# Changing an antibody against an ArsR-type protein

Our target is a bacterial HTH arsR-type domain-containing protein: MRLLADPTRIKILWALLQCETSVACLAGVVGAAPAAVSQHLGKLRLAGLVESRRVGSYIYYTAESPRVRALLAEALNQSQFIQQVAGRQS

Our starting antibody Fv, numbered sequentially along each chain, is: VH: EVQLVQSGAEVKKPGESLKISCKGSGYTSTMDVIGWVRQMPGKGLEWMGIIHLTLNVTRYSPSFQGQVTISADKSITTAYLQWSSLKASDTAMYYCARSGLNMIYDYWGQGTLVTVSS VL: DIVMTQTPLSSPVTLGQPASISCRSSQSLLSDDGNTHLSWLQQRPGQPPRLLIYDVSNRESGVPDRFSGSGAGTDFTLKISRVEAEDVGVYYCMQNYNSLGTFGGGTKVEIK

A model of the two together, with the target as the first chain:
């Protein structure tokens, strides 16, 4: 789960599950610099979690929906489990 | 034809609340991003903030953070700009603008004149 | 914040003569996708803004070919080859590099 250790990458994947978009739009959505978003997308693309396509002079990104949904569901379950255990200890 | 239709002009007193609207009509199935722009009398254009309609994510210009609320109702393709307590300095023309996925603001509303005076 | 600086503030022009408007950004507007996110808007008196040029040099549909944009990096120019009476108004450059745009200060084009 090293890819999901960064909250910005989680926000990117969540946004891309909702709609295809560009780096510029995604930067605004996640509140990060466009260059940082591009670096995250590069890593996610190498991991097979996002795809890109060129339409004219623009590049749009989409999520590999089945893999991304499975990965985010696993991360959410782990977070809920940790919170539940931590709540009992406190 | 794609259009952004804004709510009508408003005359208000300081301290009153206000919510103005920007509705998309005659367009394709997506209005991805709506931005709000202020133009004070005799002055230039200032971005206030944007909202991504599908994701319901809002970003404000630093000058407007905490000063206004931007919201949307995607079921009727409408964005809103809202003040809880108007000031005389809020007297201005307010425009909405729409962008698709490429972040090019290709459609602009007709403007809503807000006048705040005692 | 990306600061956009326009010159001149006012451009009085004789009908049929050219006008040239400069815009400078505080940082490069070139994104990793190869696009440079610079737009030009026109605001005629009493009217809303209207998109003229996007991505430096692309004319929006319905914009006359007497309008042209050029530039790269941080320096951009809007040219009107032969100013007509309907071109009177204020012209703004705008960056949309990071989604939350900023405008230049505007250039008023008027007939002298």
């Amino acid at each position: 789960m090293r890819l999901l250790a960064d909250p910005t990458r989680i926000k990117i994947l969540w946004a891309l599950l909702q709609c295809e978009t560009s780096v510029a739009c995604l930067a605004g959505v996640v509140g990060a610099a466009p260059a940082a978003v591009s670096q995250h997308l590069g890593k996610l693309r190498l991991a097979g979690l996002v795809e890109s396509r060129r339409v004219g002079s623009y590049i749009y990104y989409t999520a590999e929906s089945p893999r991304v949904r499975a990965l985010l569901a696993e991360a959410l379950n782990q977070s809920q489990f940790i919170q539940q255990v931590a709540g009992r200890q406190s | 034809e794609v259009q952004l239709v804004q709510s009508g002009a408003e005359v208000k007193k300081p301290g009153e609340s206000l919510k103005i609207s920007c509705k998309g009509s005659g367009y394709t199935s997506t209005m991805d991003v709506i931005g709000w722009v202020r133009q004070m009398p005799g002055k230039g254009l200032e971005w206030m903030g944007i909202i991504h309609l599908t994701l319901n994510v809002t970003r404000y210009s630093p000058s407007f953070q905490g000063q206004v609320t931007i919201s949307a109702d995607k079921s009727i393709t409408t964005a809103y700009l809202q003040w809880s307590s108007l000031k005389a300095s809020d007297t201005a023309m307010y425009y909405c603008a729409r962008s698709g996925l490429n972040m090019i603001y290709d459609y602009w509303g007709q403007g809503t004149l807000v006048t705040v005076s005692s | 914040d990306i600061v956009m600086t326009q010159t001149p503030l006012s451009s009085p022009v004789t009908l049929g003569q050219p006008a040239s408007i400069s815009c400078r950004s505080s940082q490069s507007l070139l994104s990793d996708d190869g696009n440079t996110h610079l737009s030009w808007l026109q605001q005629r008196p009493g009217q809303p803004p209207r998109l003229l040029i996007y991505d430096v040099s692309n004319r929006e549909s319905g914009v006359p070919d007497r309008f042209s944009g050029s530039g790269a990096g941080t320096d951009f120019t809007l040219k009107i080859s032969r100013v007509e009476a309907e071109d009177v108004g204020v012209y703004y450059c705008m960056q949309n590099y990071n989604s939350l745009g900023t405008f230049g200060g505007g250039t008023k084009v008027e007939i002298k």

Every structure and outcome here is a computational prediction, and nothing has been measured at the bench.

## VH L55R

We begin with VH L55R, and the predicted effect is strongly negative. This CDR-H2 leucine rests against target A15, Q18, C19 and V29. With arginine, the antibody cannot be placed reliably, perhaps because a charge suits this largely nonpolar patch poorly. We keep the starting design.

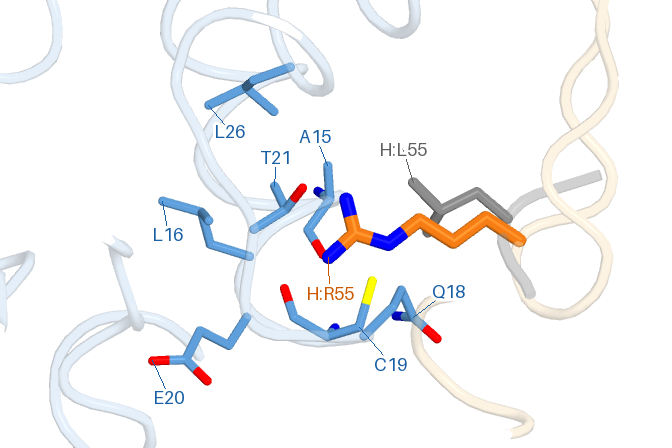
VH L55R is laid onto the earlier pose near target A15, Q18 and C19, with the old side chain gray, the new one orange and the target blue. Each close-up shows one of several predicted models, with close polar atoms joined by dashes; the text goes by what most predictions agree on, which may be fewer bonds.

## VH L55Q + VL D33Y

VH L55Q + VL D33Y also has a large negative predicted effect. Glutamine brings a polar amide to the leucine's patch, while tyrosine replaces a CDR-L1 aspartate touching target I59. No dependable complex emerges, and we cannot divide the blame.

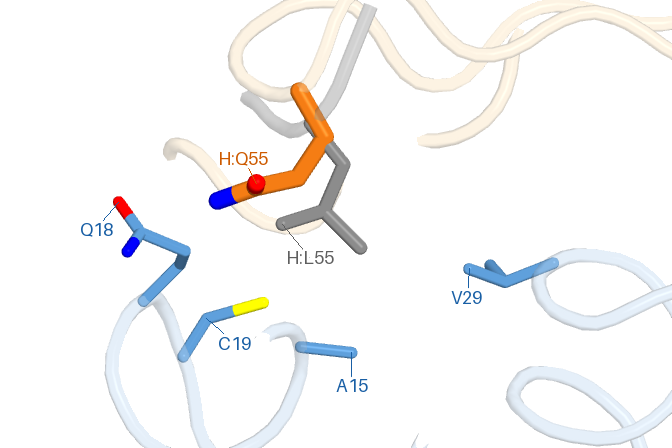
VH L55Q is overlaid on the earlier pose beside target A15, Q18, C19 and V29.

## VH M103K + VL N35I

For VH M103K + VL N35I, the prediction is sharply negative. The CDR-H3 methionine lies against target A24 and C25, and the CDR-L1 asparagine hydrogen-bonds to target S57 and touches Y58. Isoleucine's side chain cannot form hydrogen bonds, which may matter, but the variant's placement is uncertain.

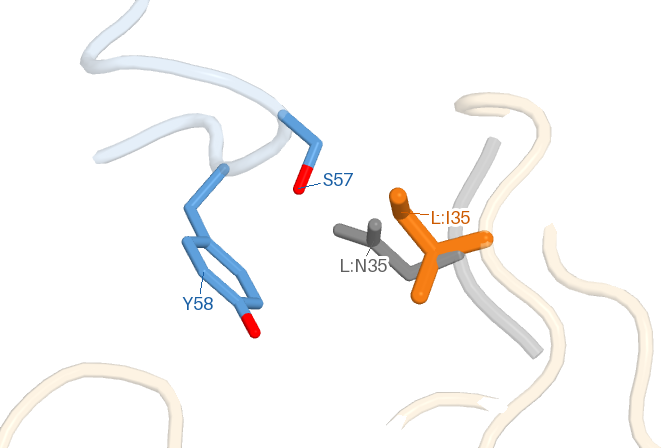
VL N35I is superimposed on the earlier pose with target S57 and Y58.

## VH T54Y

Next comes VH T54Y, whose predicted effect is negative. This CDR-H2 threonine has no consistent contact with the target, and the tyrosine variant has no trustworthy pose. The contacts therefore leave this result unexplained.

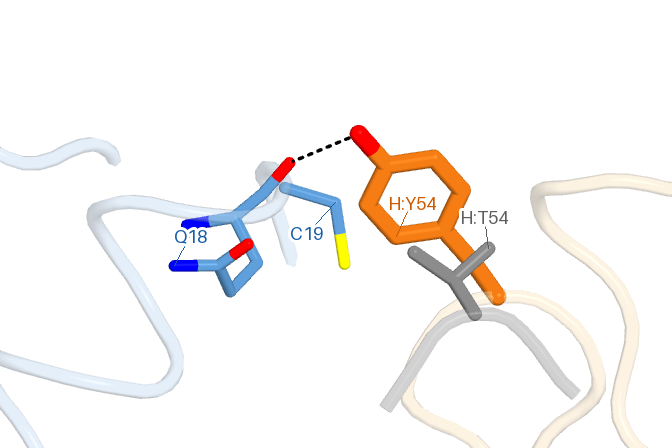
VH T54Y appears with target Q18 and C19.

## VL D33V

With VL D33V, we get a strongly negative prediction. The aspartate touches target I59, so you might expect a hydrophobic valine to fit. Yet the modelled complex becomes unreliable, suggesting that a residue's nearest neighbour tells us only part of what it needs.

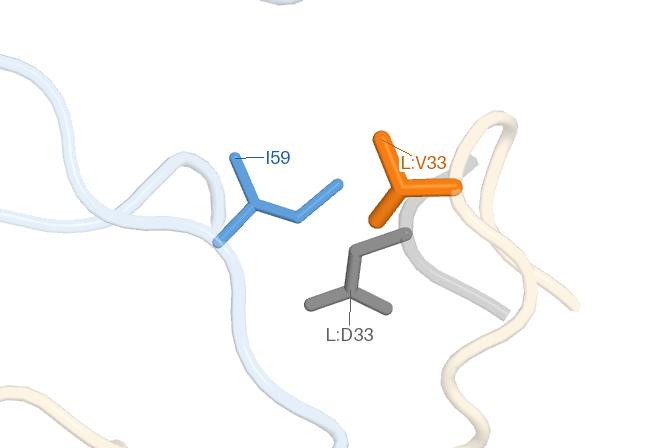
VL D33V is shown beside target I59.

## VH L101R + VH M103W

Within CDR-H3, VH L101R + VH M103W has a very negative predicted effect. The leucine contacts target E20, T21 and Y60, and its backbone hydrogen-bonds to target S22. The methionine sits on target A24 and C25. Two bulkier residues may crowd this loop, though we have no secure pose to check.

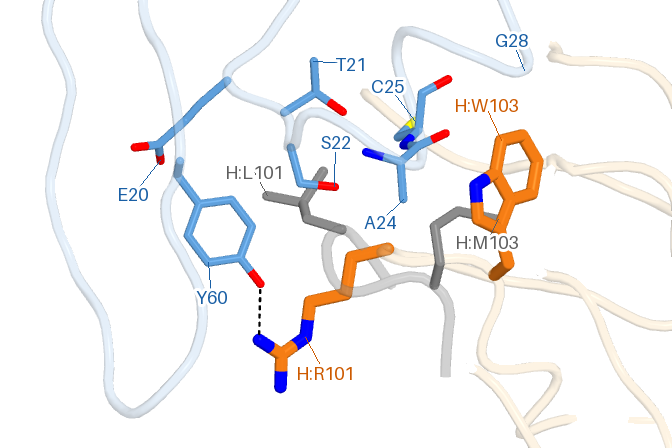
VH L101R + VH M103W is drawn among target E20, T21, S22, A24, C25 and Y60.

## VH V57L + VL Y97L

Now take VH V57L + VL Y97L: the predicted effect is again large and negative. The CDR-H2 valine meets target V29, and the CDR-L3 tyrosine meets target P34. Leucine is hydrophobic too, so shape may be the issue, but where the new side chains settle is unclear.

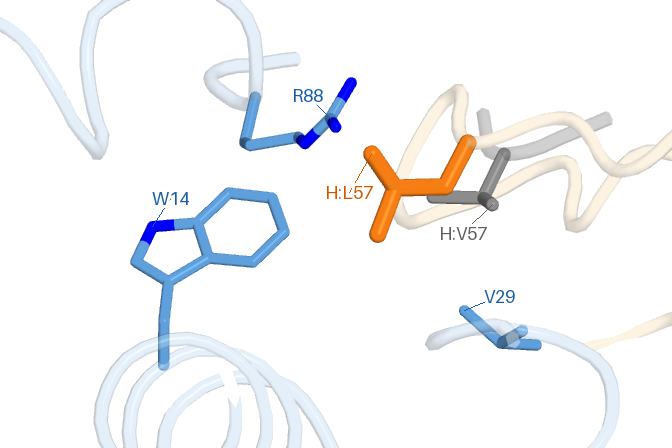
VH V57L appears with target W14, V29 and R88.

## VH R59Y

VH R59Y moves the prediction in the negative direction. This CDR-H2 arginine hydrogen-bonds to the backbone of target G28 and V29. A rigid tyrosine may be unable to reach the same atoms, although the variant cannot be positioned with confidence. The starting design is still the best design so far.

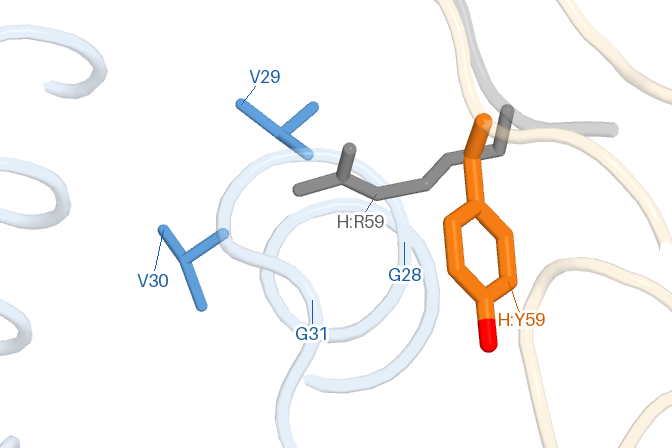
VH R59Y is shown along target G28, V29, V30 and G31.

## VH H52F + VL S31Y

For VH H52F + VL S31Y, the predicted effect is positive. In CDR-H2, histidine touches only target V29, whereas phenylalanine covers C25, G28 and V29. In CDR-L1, a serine without a regular partner becomes a tyrosine lying against target V23, A24 and P34.

Both rings plausibly bury more of the target's nonpolar helical surface, outweighing the lost contacts of VH I104 with target Y58 and VL N98 with target P34. We cannot credit either change alone, and both enter the best design so far.

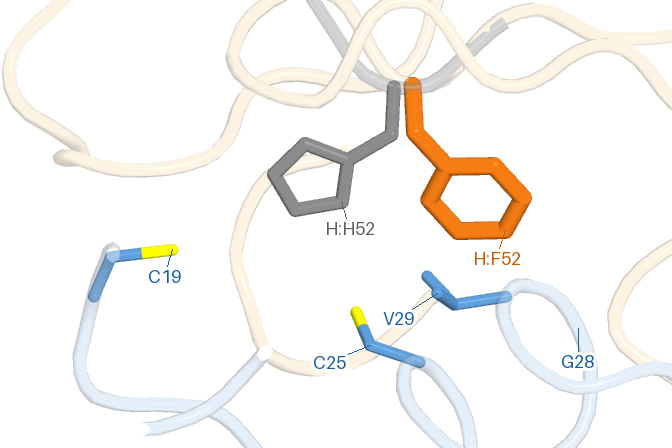
VH H52F is drawn with target C19, C25, G28 and V29.

## VL N35Y + VL S99N

On this new background, VL N35Y + VL S99N gives a strongly negative prediction. Tyrosine still hydrogen-bonds to target S57 and touches Y58, but loses the asparagine's bond to the S57 backbone. In CDR-L3, the serine now only grazes target A24 and G28, and its replacement finds no lasting contact. VL D33 also leaves target I59. The backbone bond may matter, but this step does not isolate it, and we keep neither change.

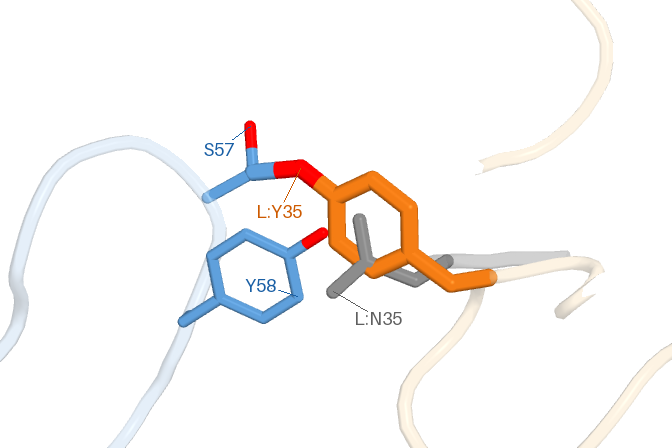
VL N35Y appears beside target S57 and Y58.

## VH L55R

We return to VH L55R, now on the best design so far, and its predicted effect is negative. Leucine contacts target W14, A15, Q18 and V29. Arginine hydrogen-bonds to the backbone of target A15 and C19 and touches A15, T21 and V29, but gives up W14 and Q18. VH M31 also loses target C19. The new bonds apparently fail to repay the lost packing, so leucine stays.

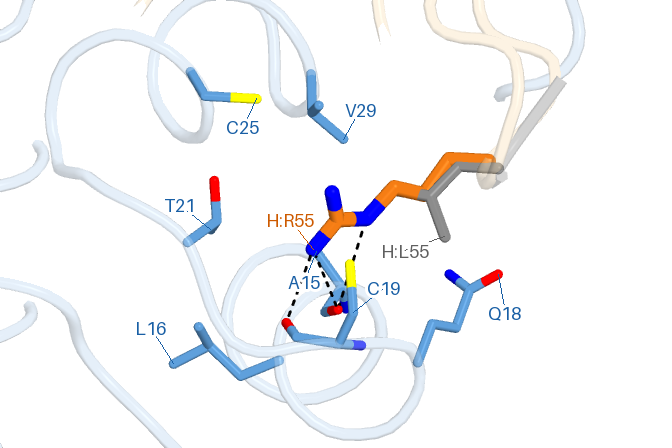
VH L55R is shown among target A15, Q18, C19, T21 and V29.

## VL Y97L

On its own, VL Y97L has a large negative predicted effect. Tyrosine rests on target P34, which leucine scarcely reaches. Aromatic rings often pair well with proline, and this one may also steady the neighbouring loop, since VL D33 loses target I59 and VL N35 loses target Y58. We keep the tyrosine.

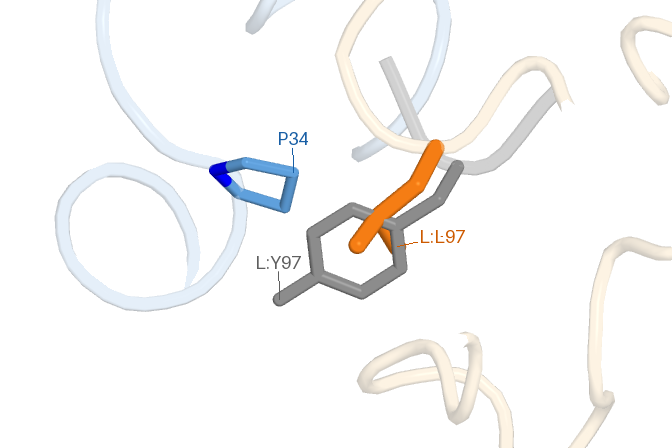
VL Y97L is drawn next to target P34.

## VH M31W + VL D55T

The prediction for VH M31W + VL D55T is negative. In CDR-H1, tryptophan keeps methionine's contacts with target C19 and C25 and adds A15, T21 and V29. In CDR-L2, threonine loses aspartate's hydrogen bond to target Y58 and only skims that residue. The lost bond may outweigh the extra packing, or the tryptophan may itself fit awkwardly. Neither goes forward.

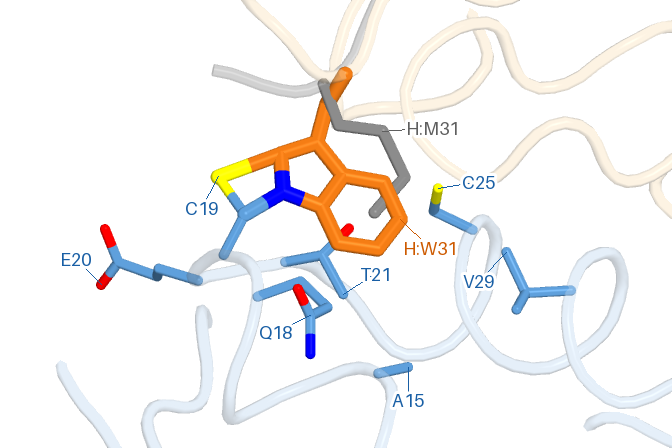
VH M31W appears with target A15, C19, T21, C25 and V29.

## VL S99G

The next step is VL S99G, and here the predicted effect is positive. Serine and glycine both merely brush target A24 and G28, and VL D33 loses its contact with target I59, so the contacts do not explain the gain. Glycine may let CDR-L3 adopt a more comfortable backbone shape. It joins the best design so far.

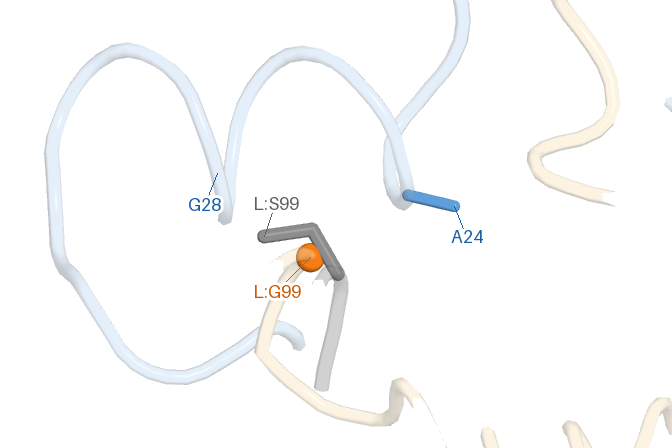
VL S99G is shown near target A24 and G28.

## VH R59Q + VH M103R

Together, VH R59Q + VH M103R have a positive predicted effect. At this point VH R59 hydrogen-bonds only to the backbone of target G28, and glutamine reaches both G28 and V29. VH R103 gives up methionine's hold on target A24 and C25 and lightly touches Y58.

The surroundings shift as well. VH T30 gains a hydrogen bond to the backbone of target E20, and VH M31 gains contact with target C25. VH L101 trades target T21 and S22 for V55, while VL Y31 loses target A24. The benefit may come from this broader resettling, and we carry both changes forward without knowing their separate contributions.

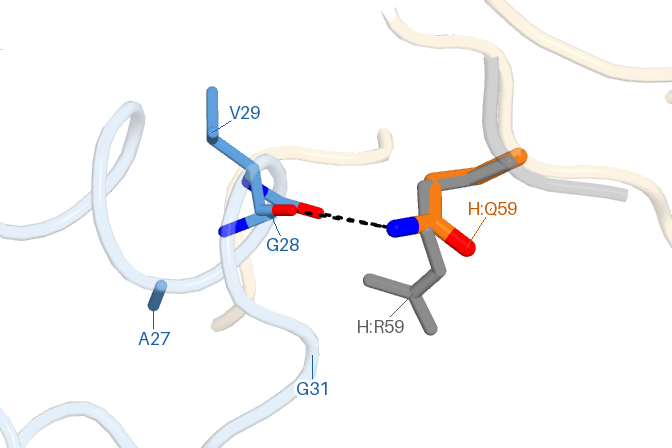
VH R59Q is drawn with target A27, G28, V29 and G31.

## VH L55I + VL N96P

Add VH L55I + VL N96P, and the prediction turns sharply negative. Isoleucine branches differently from the leucine that fits against target W14, A15, Q18 and V29. Proline replaces a CDR-L3 asparagine that hydrogen-bonds to target Y58. No reliable arrangement emerges, and the pair is dropped.

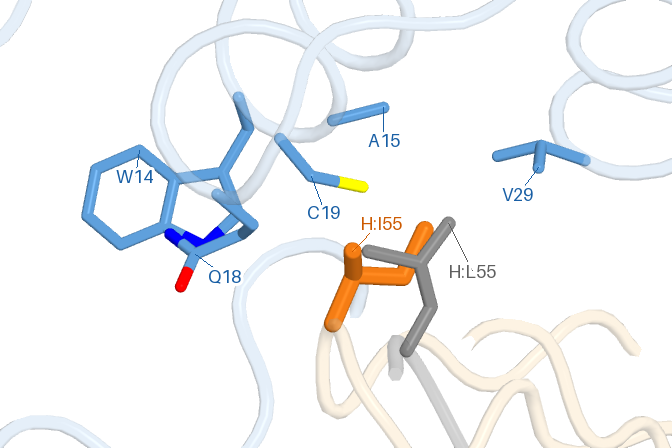
VH L55I appears among target W14, A15, Q18, C19 and V29.

## VL N96P

VL N96P alone is also strongly negative in its predicted effect. The pose is again uncertain, plausibly because proline removes the hydrogen bond to target Y58 and constrains the loop. This change is enough to cause a large loss, so the effect of VH L55I by itself remains unknown.

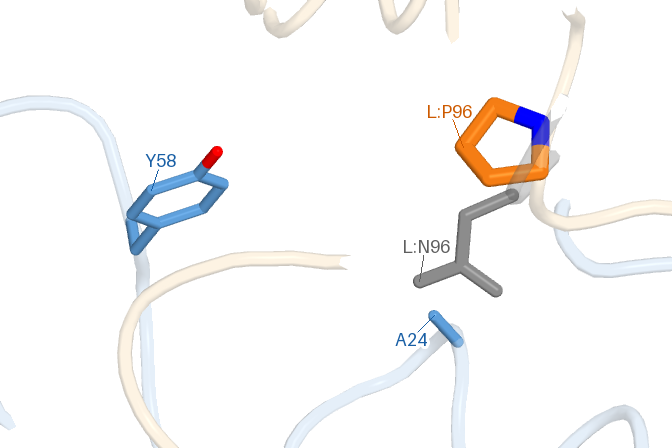
VL N96P is shown with target A24 and Y58.

## VH T30H + VL H37L

For VH T30H + VL H37L, the predicted effect is heavily negative. The CDR-H1 threonine hydrogen-bonds to the backbone of target E20. The CDR-L1 histidine lies against target S57 and Y58 and hydrogen-bonds to Y58, which leucine's side chain cannot do. Either change could be responsible, the variant has no dependable pose, and we keep neither.

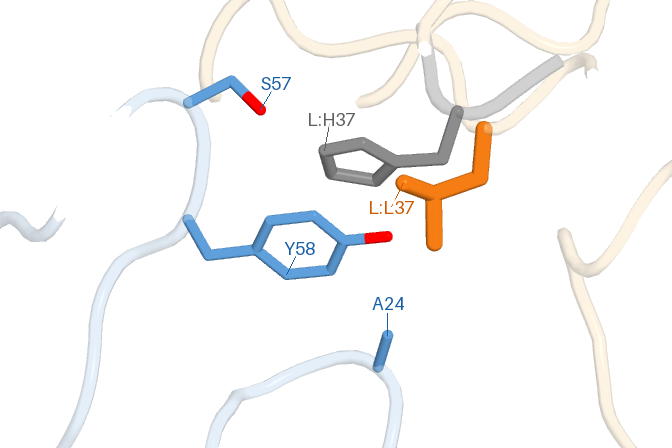
VL H37L is laid onto the earlier pose beside target A24, S57 and Y58.

## VH H52F + VH R59Q + VH M103R + VL S31Y + VL S99G

These changes make up the best design of the series. Relative to the start, their combined predicted effect is strongly positive, and the interface is modelled with confidence.

Here is its sequence: VH: EVQLVQSGAEVKKPGESLKISCKGSGYTSTMDVIGWVRQMPGKGLEWMGIIFLTLNVTQYSPSFQGQVTISADKSITTAYLQWSSLKASDTAMYYCARSGLNRIYDYWGQGTLVTVSS VL: DIVMTQTPLSSPVTLGQPASISCRSSQSLLYDDGNTHLSWLQQRPGQPPRLLIYDVSNRESGVPDRFSGSGAGTDFTLKISRVEAEDVGVYYCMQNYNGLGTFGGGTKVEIK

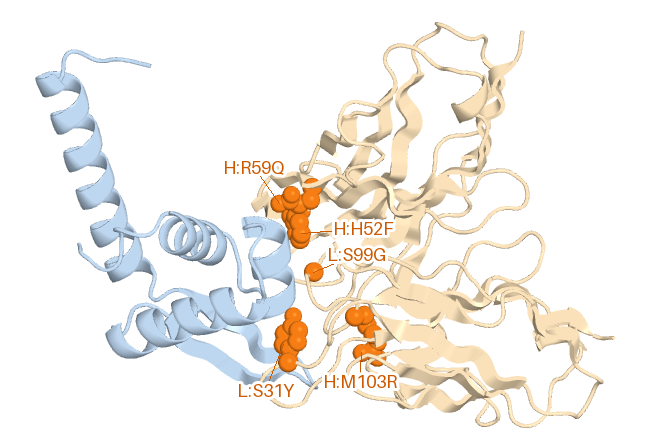
The whole final complex shows the target in pale blue, the antibody in pale orange and the side chains that differ from the start as orange spheres.

So what does this target want from a binder? Over its helices, the predictions favor well-fitted hydrophobic and aromatic side chains. VH F52, L55 and V57 gather around target V29, with the latter two also reaching W14. VL Y31 and Y97 bring rings to target P34. On the target's strands, VH L101 supplies a nonpolar contact with V55 and Y60.

Around target S57 and Y58, the predictions favor polar partners: VL N35 and D55 hydrogen-bond to the serine, and VL H37 and N96 to the tyrosine. VL D33 offers a negative charge to target R54. Neutral polar side chains suit the target's exposed backbone, with VH T30 at target E20, VH Q59 at target G28 and V29, and VH N102 at target V55. Glycine is preferred at VL 99, while arginine at VH 103 is supported only alongside VH Q59.

The predictions argue against arginine at VH 55, tyrosine at VH 54 or 59, valine at VL 33, proline at VL 96 and leucine at VL 97. Overall, they favor covering the target's helical surface while preserving the hydrogen bonds around its S57 and Y58.